The target is a phage tail assembly chaperone protein (E, or 41 or 14), possibly just one domain of it. Its site is largely helical, with an adjoining loop and part of a strand.

Target sequence: MAFRLSKTRTFTATVHVGEESFVATFRALPDAQLSEFDAPGAETQKSFLRRVIAGLDGLLDDQDLPLGFSRELLEDLLDYSDLRVAMLGAYHTGFYRAKAGN

Starting design, a 91-residue minibinder: MELDGVEALMALAFAPGDPEALEAARRRLREIVREEAGDDPPSPEEVDRIVDREVRRVQEYARRNPESFTPSAGRRLLGELLDQLRALARR

Folding the sequences together gives this model.
């Protein structure tokens, strides 16, 4: 195995939306970058989620076929405030689970 | 101020995430609060009471104002929680 320098750590977390769920892959932000997302409002939440979401799995189209991750898919999800809140919850809870799991 | 305390408040604000991760965030807040108490810490029950009250306050605020719960708001709320603990420890 070659040596690899990695500056981004990732973790996965389940995003719960009512009775349904999907899985997101997140980049853990360095502490210094969190302050960039301090302004209130939907656009700040979207900017945060655009920065940290690296993957989405378990999403289906209206024919129950898998939707692959794309930036277009992410933008569609970000337009719904309940999905933004669910993804924020998954990020912050997953962050603590990843930290706690040595 | 401990930055991962801010992240714990953010997680609790936007639950419903992973229940085990939510409990880990709650435990981390208790640790931070106890670490800030200094040489004469309050009892575990007093810490739990303060933390549980503040968690409920945070979750209600975030439920009513989901787009207003920012990292800055988390820092302010964590500071208020630590101030309450410090006041308790001075007794």
């Amino acid at each position: 195995m070659a040596f690899r320098l990695s500056k981004t750590r990732t973790f996965t977390a389940t995003v719960h939306v009512g009775e349904e769920s999907f899985v997101a892959t997140f980049r853990a932000l360095p502490d210094a970058q969190l302050s960039e997302f301090d302004a209130p409002g939907a656009e700040t939440q979207k900017s945060f989620l655009r920065r940290v979401i690296a993957g989405l799995d378990g999403l289906l189209d209206d024919q129950d076929l898998p939707l692959g991750f794309s930036r277009e898919l992410l933008e569609d999800l970000l337009d719904y405030s309940d999905l933004r809140v669910a993804m924020l919850g998954a990020y912050h809870t997953g962050f603590y689970r990843a930290k706690a799991g040595n | 101020m401990e930055l991962d305390g801010v992240e714990a408040l953010m997680a609790l604000a936007f639950a419903p995430g992973d229940p085990e991760a939510l409990e880990a965030a709650r435990r981390r807040l208790r640790e931070i609060v106890r670490e800030e108490a200094g040489d004469d810490p309050p009892s575990p029950e007093e810490v739990d009471r303060i933390v549980d009250r503040e968690v409920r306050r945070v979750q209600e605020y975030a439920r009513r104002n989901p787009e207003s719960f920012t990292p800055s708001a988390g820092r302010r709320l964590l500071g208020e929680l630590l101030d309450q603990l410090r006041a308790l420890a001075r007794r």

The binder's first helix lies along target H92, T93 and Y96. Its loop around positions 66 to 70 and the start of its fourth helix meet the target's D38 to G41 loop and nearby Q45 and R84. All structures and outcomes here come from computation, and no affinity has been measured. Each candidate makes substitutions in the binder and is compared with the template, the best design so far.

We begin with E67->F and T70->L. E67 forms a salt bridge with target R84 and a backbone hydrogen bond with G41, while T70 hydrogen-bonds to the target's D38 backbone. The candidate is a poorer predicted binder, with no reliable placement on the target. Hydrophobic side chains cannot supply a charge or a hydroxyl, which may explain the loss.

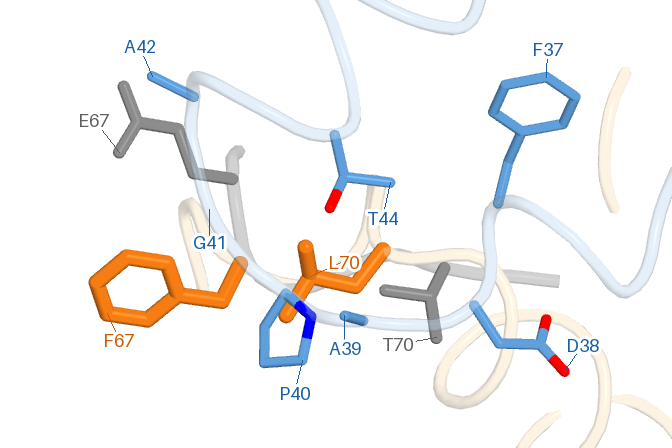
E67->F and T70->L overlaid on the template's pose near target D38, P40 and G41, with old side chains gray, new ones orange and target residues blue. Dashes in these pictures mark polar contacts in a single prediction; some don't hold up in repeat predictions, and the text doesn't count them.

P16->A and L22->A alter residues that only graze target H16 and T93, respectively. This is a poorer predicted binder, and its pose is uncertain. Such light contacts explain little, though the proline and leucine may support the binder's own shape.

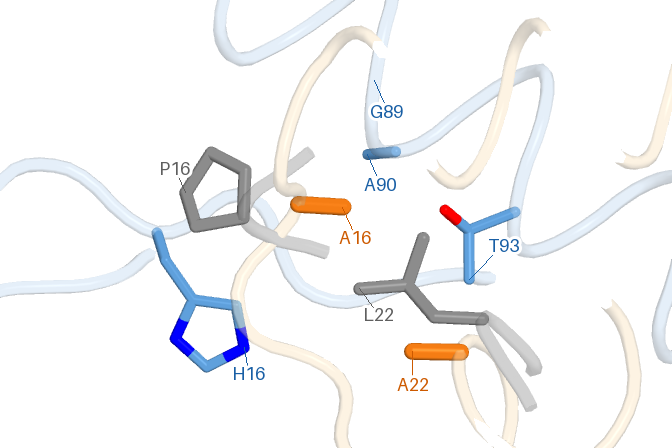
P16->A and L22->A near target H16 and T93.

Next come G5->Y, at a glycine that brushes target Y96, and A21->Y, at an alanine resting against target T93. The result is a poorer predicted binder with no dependable pose. Two large rings may not fit where such small residues sat.

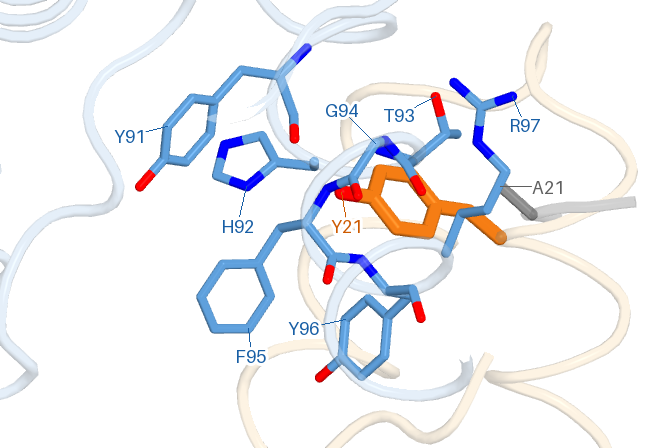
A21->Y overlaid on the template's pose beside target T93, Y96 and R97.

E7->L, A11->L and D18->G come together. E7 hydrogen-bonds to target H92, A11 lies against target H92 and T93, and D18 pairs with target R97. They yield a poorer predicted binder that cannot be placed with confidence. Removing two carboxylates with polar partners is a plausible cause.

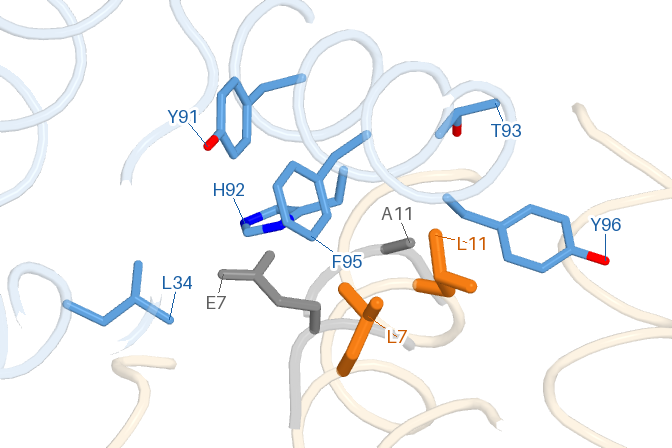
E7->L and A11->L near target L34, H92, T93 and Y96.

V6->I, P71->L and R75->Y act near target L34 and D38. P71 sits against both, while V6 just reaches L34 and R75 just reaches D38. This candidate is a poorer predicted binder, without a trustworthy pose. Proline often suits the start of a helix, so its loss from the fourth helix may matter.

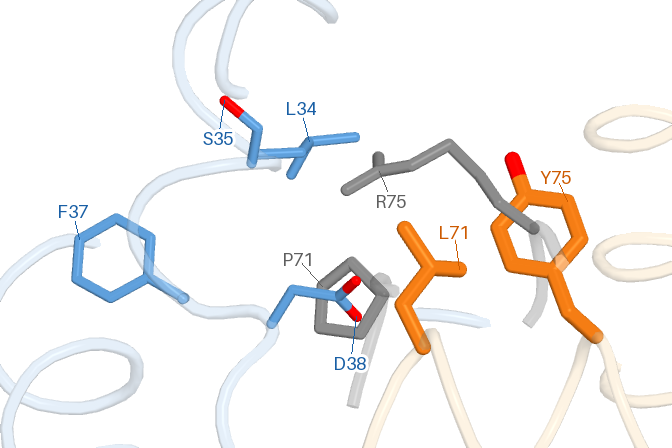
P71->L and R75->Y near target L34, F37 and D38.

Consider A11->W with S72->P. A11 touches target H92 and T93, and S72 hydrogen-bonds to target D38 through both backbone and side chain. The candidate is a better predicted binder and becomes the template. The pose shifts, with W11 against target T93 and Y96, and P72 against target L34, F37 and D38. Binder D4 loses its salt bridge to target K99, and E7 its hydrogen bond to target H92. Added nonpolar contact seems to outweigh the lost polar bonds, though neither substitution can be credited alone.

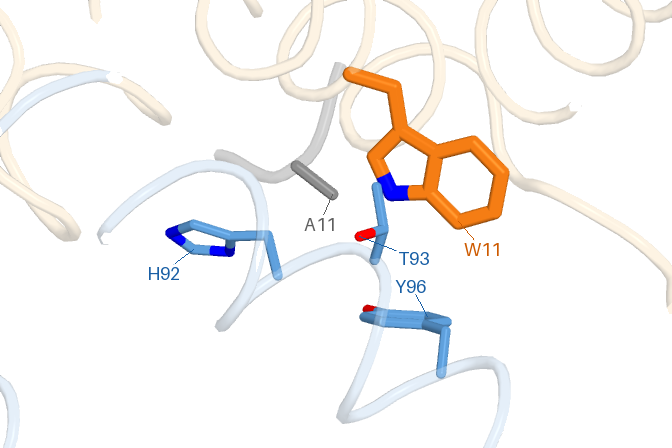
A11->W beside target H92, T93 and Y96.

On this template we try E7->S, D18->Y and T70->S. E7 now only skims target H92 and Y96, and D18 touches target H16 and pairs with R97. T70 hydrogen-bonds to the target backbone at F37 and D38 and contacts P40 and T44. A far poorer predicted binder results, with no settled pose. Losing D18's charge or the threonine's methyl group could be responsible.

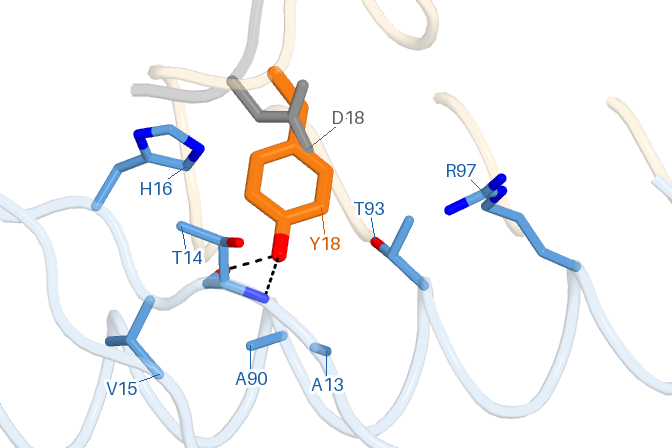
D18->Y near target H16, T93 and R97.

Of Y61->H, F69->L and L78->A, only the middle one alters a steady contact residue, as F69 hydrogen-bonds through its backbone to target Q45. Together they make a better predicted binder, and all three are carried forward. L69 keeps that bond and adds contact with target V85. Along the first helix, D4 regains target K99, A8 meets target Y96 and W11 reaches target L88, while M1 and M10 lose contacts. The smaller side chains may let the binder settle differently, although positions 61 and 78 still make no steady contact.

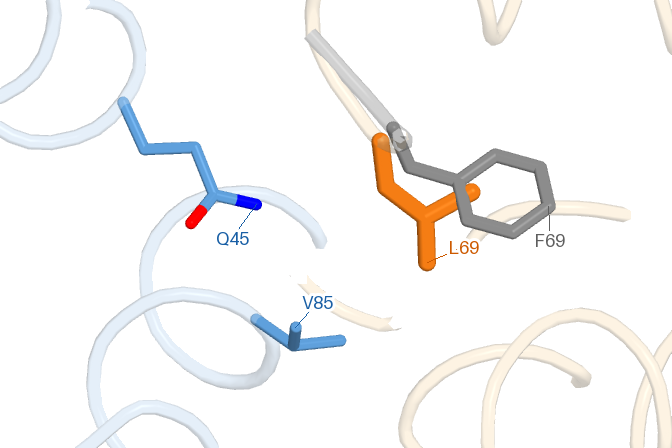
F69->L beside target Q45 and V85.

P66->M, E67->N and R75->H follow. P66 touches target S81 and bonds through its backbone to Q45, E67 pairs with target R84, and R75 grazes target D31. This is a far poorer predicted binder. M66 adds contacts with target D82 and V85, but neutral N67 loses the salt bridge and H75 has no steady partner. The pose shifts, undoing the recent gains of D4, A8 and W11. Extra local contact apparently cannot repay these losses.

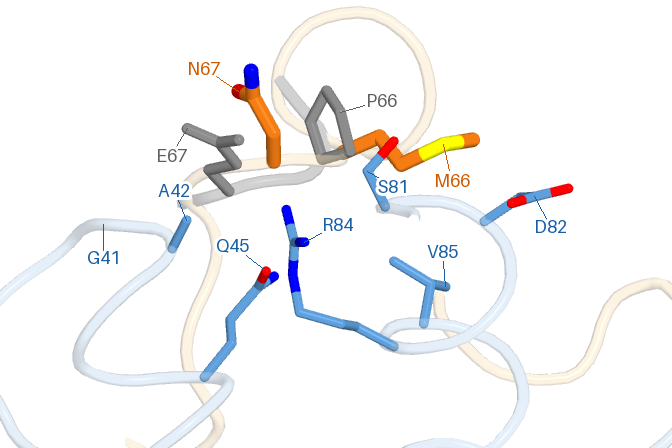
E67->N and P66->M near target G41, Q45, S81, R84 and V85.

Now take D4->S and F14->Y. D4 lies against target Y96 and pairs with K99, whereas F14 only brushes target V85. The pair gives a far poorer predicted binder. S4 hardly reaches its partners, Y14 gains nothing, and binder T70 loses its bond to the target's F37 backbone. The missing negative charge beside K99 is a likely contributor.

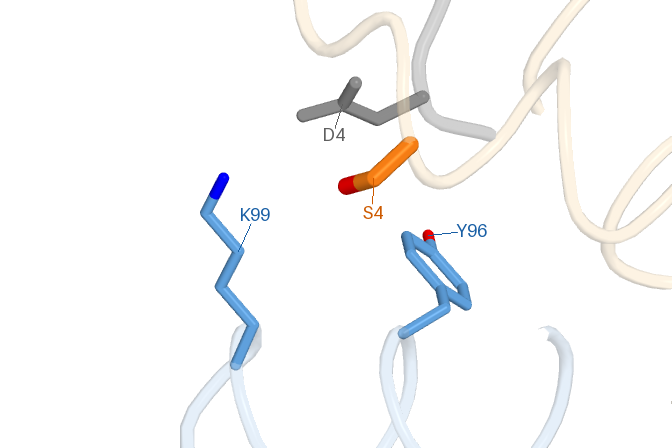
D4->S beside target Y96 and K99.

G5->A and A15->P replace a glycine that skims target Y96 and an alanine seated against target V85. The candidate is a far poorer predicted binder. A5 has no steady contact, and P15 only grazes V85. These changes seem too small to explain the drop, though proline may distort the backbone just after the first helix.

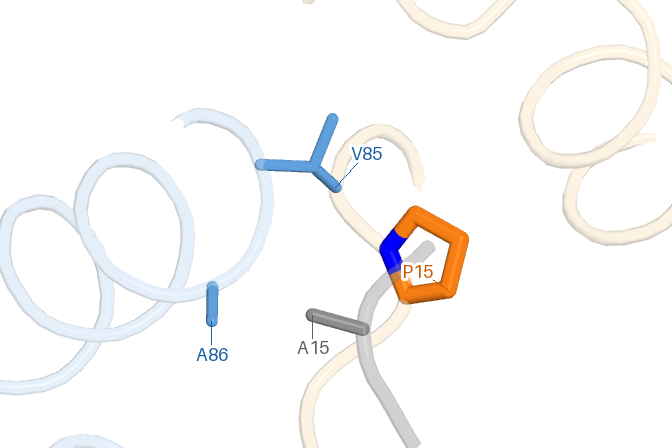
A15->P beside target V85 and A86.

A15->K and L69->G change two residues that both touch target V85, with L69 also bonded to target Q45. Here we get a far poorer predicted binder whose position is unresolved. Lysine brings charge to a nonpolar spot, and glycine may loosen the binder's loop.

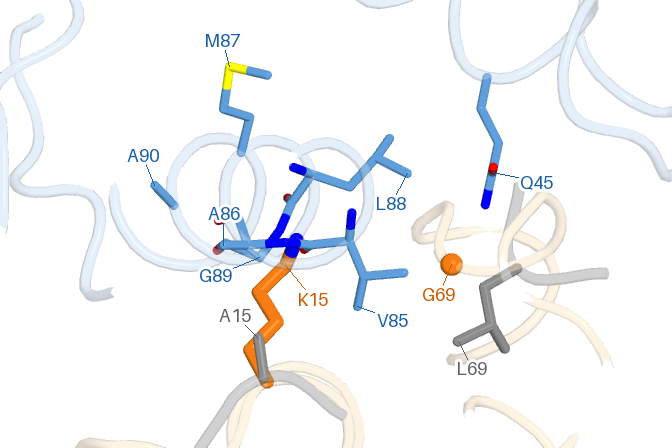
A15->K and L69->G overlaid on the template's pose near target Q45, V85 and L88.

Another candidate combines G5->L, A8->I and L69->Q. G5 and A8 face target Y96, A8 also meets target T93, and L69 contacts target Q45 and V85. It is a far poorer predicted binder, lacking a credible pose. Bulk may crowd the first helix away from the target, and glutamine may suit V85 less than leucine does.

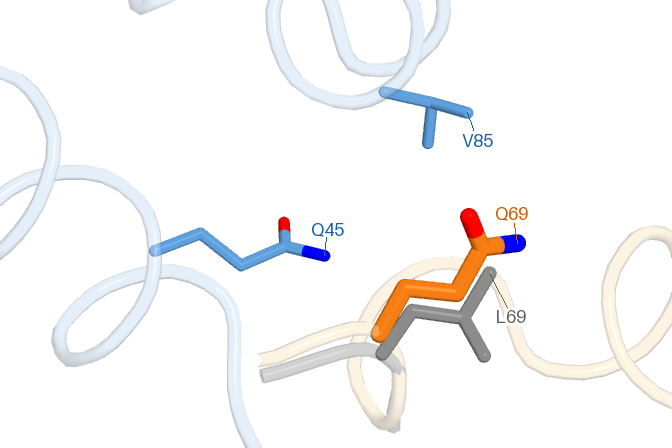
L69->Q beside target Q45 and V85.

In L12->Y, S68->P and R76->Y, the old residues respectively rest on target T93, brush target P40 and form a salt bridge with target D38. The outcome is a far poorer predicted binder, with no reliable pose. Tyrosine cannot replace arginine's charge, and proline may strain the loop.

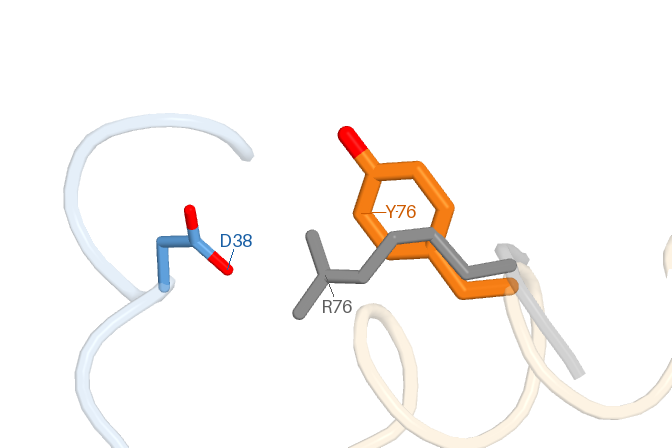
R76->Y overlaid on the template's pose beside target D38.

We turn to F14->Y, E67->M and T70->L. F14 grazes target V85, E67 pairs with target R84, and T70 bonds to the target's F37 backbone and touches T44. This too is a far poorer predicted binder that cannot be placed reliably. As in the first candidate, the loop loses both carboxylate and hydroxyl, which suggests that its polarity matters.

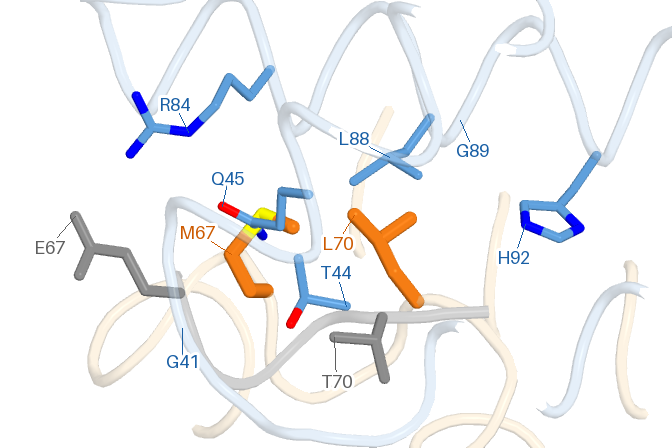
E67->M and T70->L overlaid on the template's pose near target G41, T44, Q45 and R84.

G5->L and E7->L replace light contacts with target Y96 and H92, while T70->P replaces the residue bonded to target F37. They produce a far poorer predicted binder with an uncertain pose. Proline cannot donate a hydrogen bond, though the two leucines may share the blame.

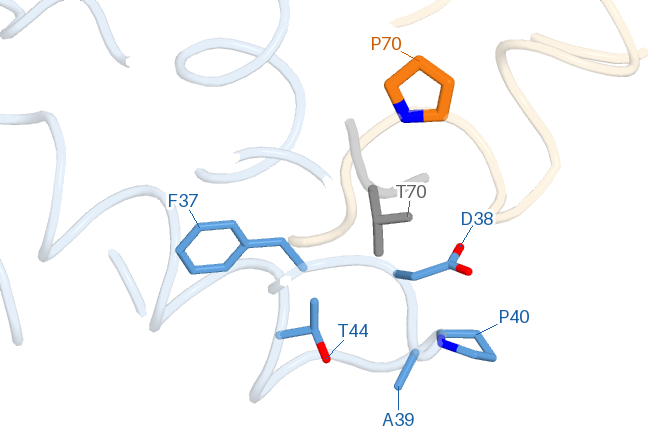
T70->P overlaid on the template's pose near target F37, D38, P40 and T44.

With L12->M and P66->V comes L69->F, which restores the original residue. L12 touches target T93, P66 touches target S81, and L69 touches target V85, with the latter two also bonded to Q45. The candidate is a far poorer predicted binder. Both Q45 bonds survive and V66 reaches V85, but F69 leaves V85 and M12 leaves T93. The contacts that D4, A8 and W11 gained when L69 arrived also disappear, so the first helix probably sits less well.

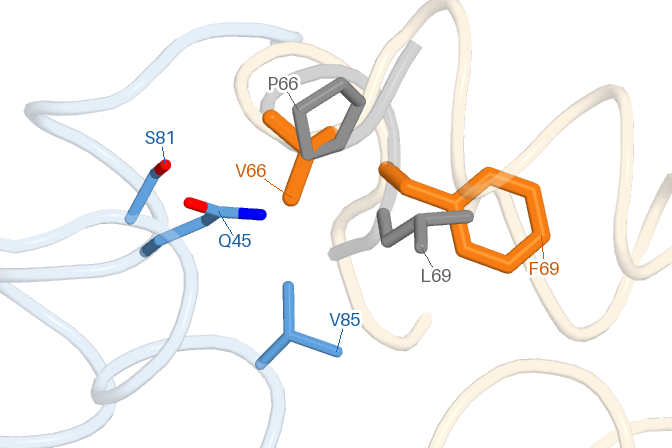
P66->V and L69->F beside target Q45, S81 and V85.

D18->E lengthens a residue that now only brushes target H16, and P71->R replaces a proline nestled among target F37, F48, L88 and H92. This is a poorer predicted binder. E18 pairs with target R97 and R71 with target D38, but R71 gives up F37, F48 and L88, and binder T70 loses its bond to F37. Two new salt bridges apparently do not compensate for vacating a hydrophobic pocket.

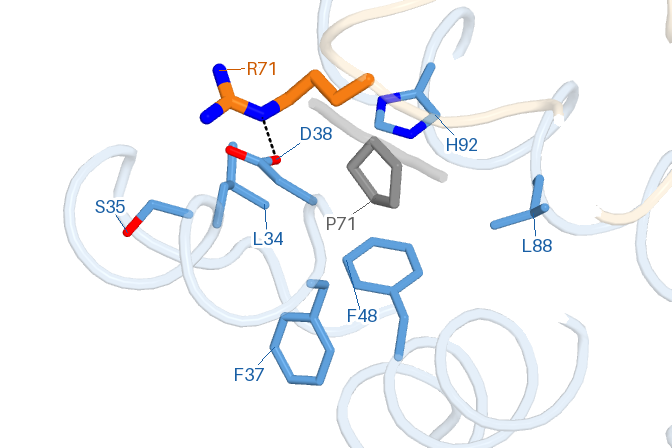
P71->R among target F37, D38, F48, L88 and H92.

F14->A, E54->H and Q84->E alter residues with little direct contact: F14 grazes target V85, and binder E54 and Q84 have no steady partner. The result is a far better predicted binder, which becomes the template. A14 still just reaches V85, and H54 and E84 remain without steady contacts. Binder R75 gains a salt bridge with target D31, while L69 loses its contact with V85. Shedding an underused ring may ease the fit, but the contacts do not clearly explain so large a gain.

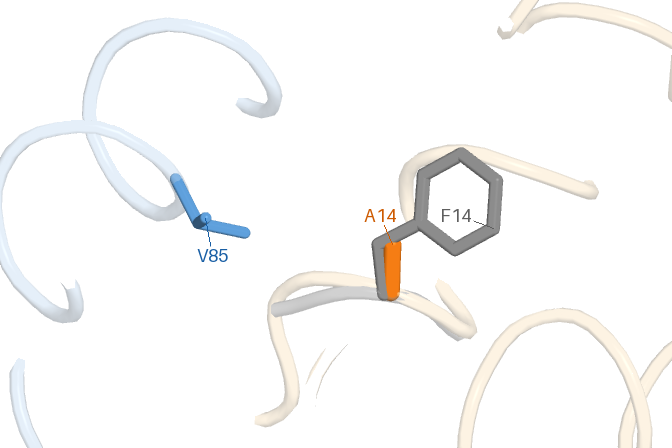
F14->A beside target V85.

That candidate is the best overall, a far better predicted binder than the starting design, with a confidently modelled interface. It carries A11->W, F14->A, E54->H, Y61->H, F69->L, S72->P, L78->A and Q84->E.

Final sequence: MELDGVEALMWLAAAPGDPEALEAARRRLREIVREEAGDDPPSPEEVDRIVDRHVRRVQEHARRNPESLTPPAGRRLAGELLDELRALARR

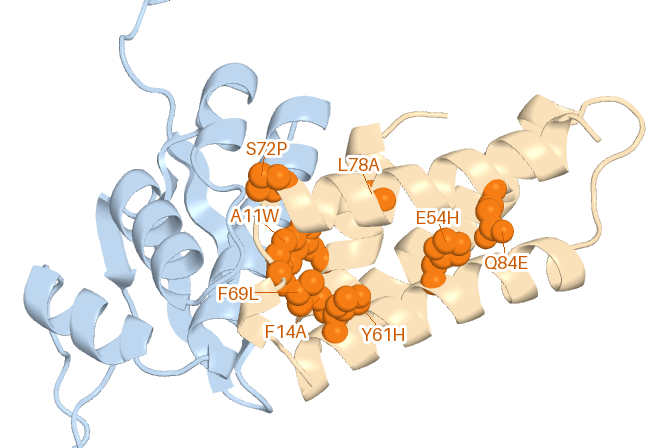
The final complex, with the target pale blue, the binder pale orange and side chains that differ from the start as orange spheres.

Since substitutions always came in groups, what this target wants at any one position remains an inference. The predictions favor a nonpolar core, with binder W11 against target L88, G89 and H92, P71 against target F48, L88 and H92, and P72 against target F37 and D38. On the binder they favor small residues at 5, 8, 14 and 15, leucine at 12 and threonine at 70. Binder P66 and L69 hold target Q45 through backbone hydrogen bonds.

Around that core, the predictions favor complementary charges: binder D4 with target K99, E67 with target R84, R75 with target D31 and R76 with target D38. They argue against neutralizing those residues, adding bulk at 5 or 8, putting charge at 15, or trading P71's hydrophobic seat for a salt bridge.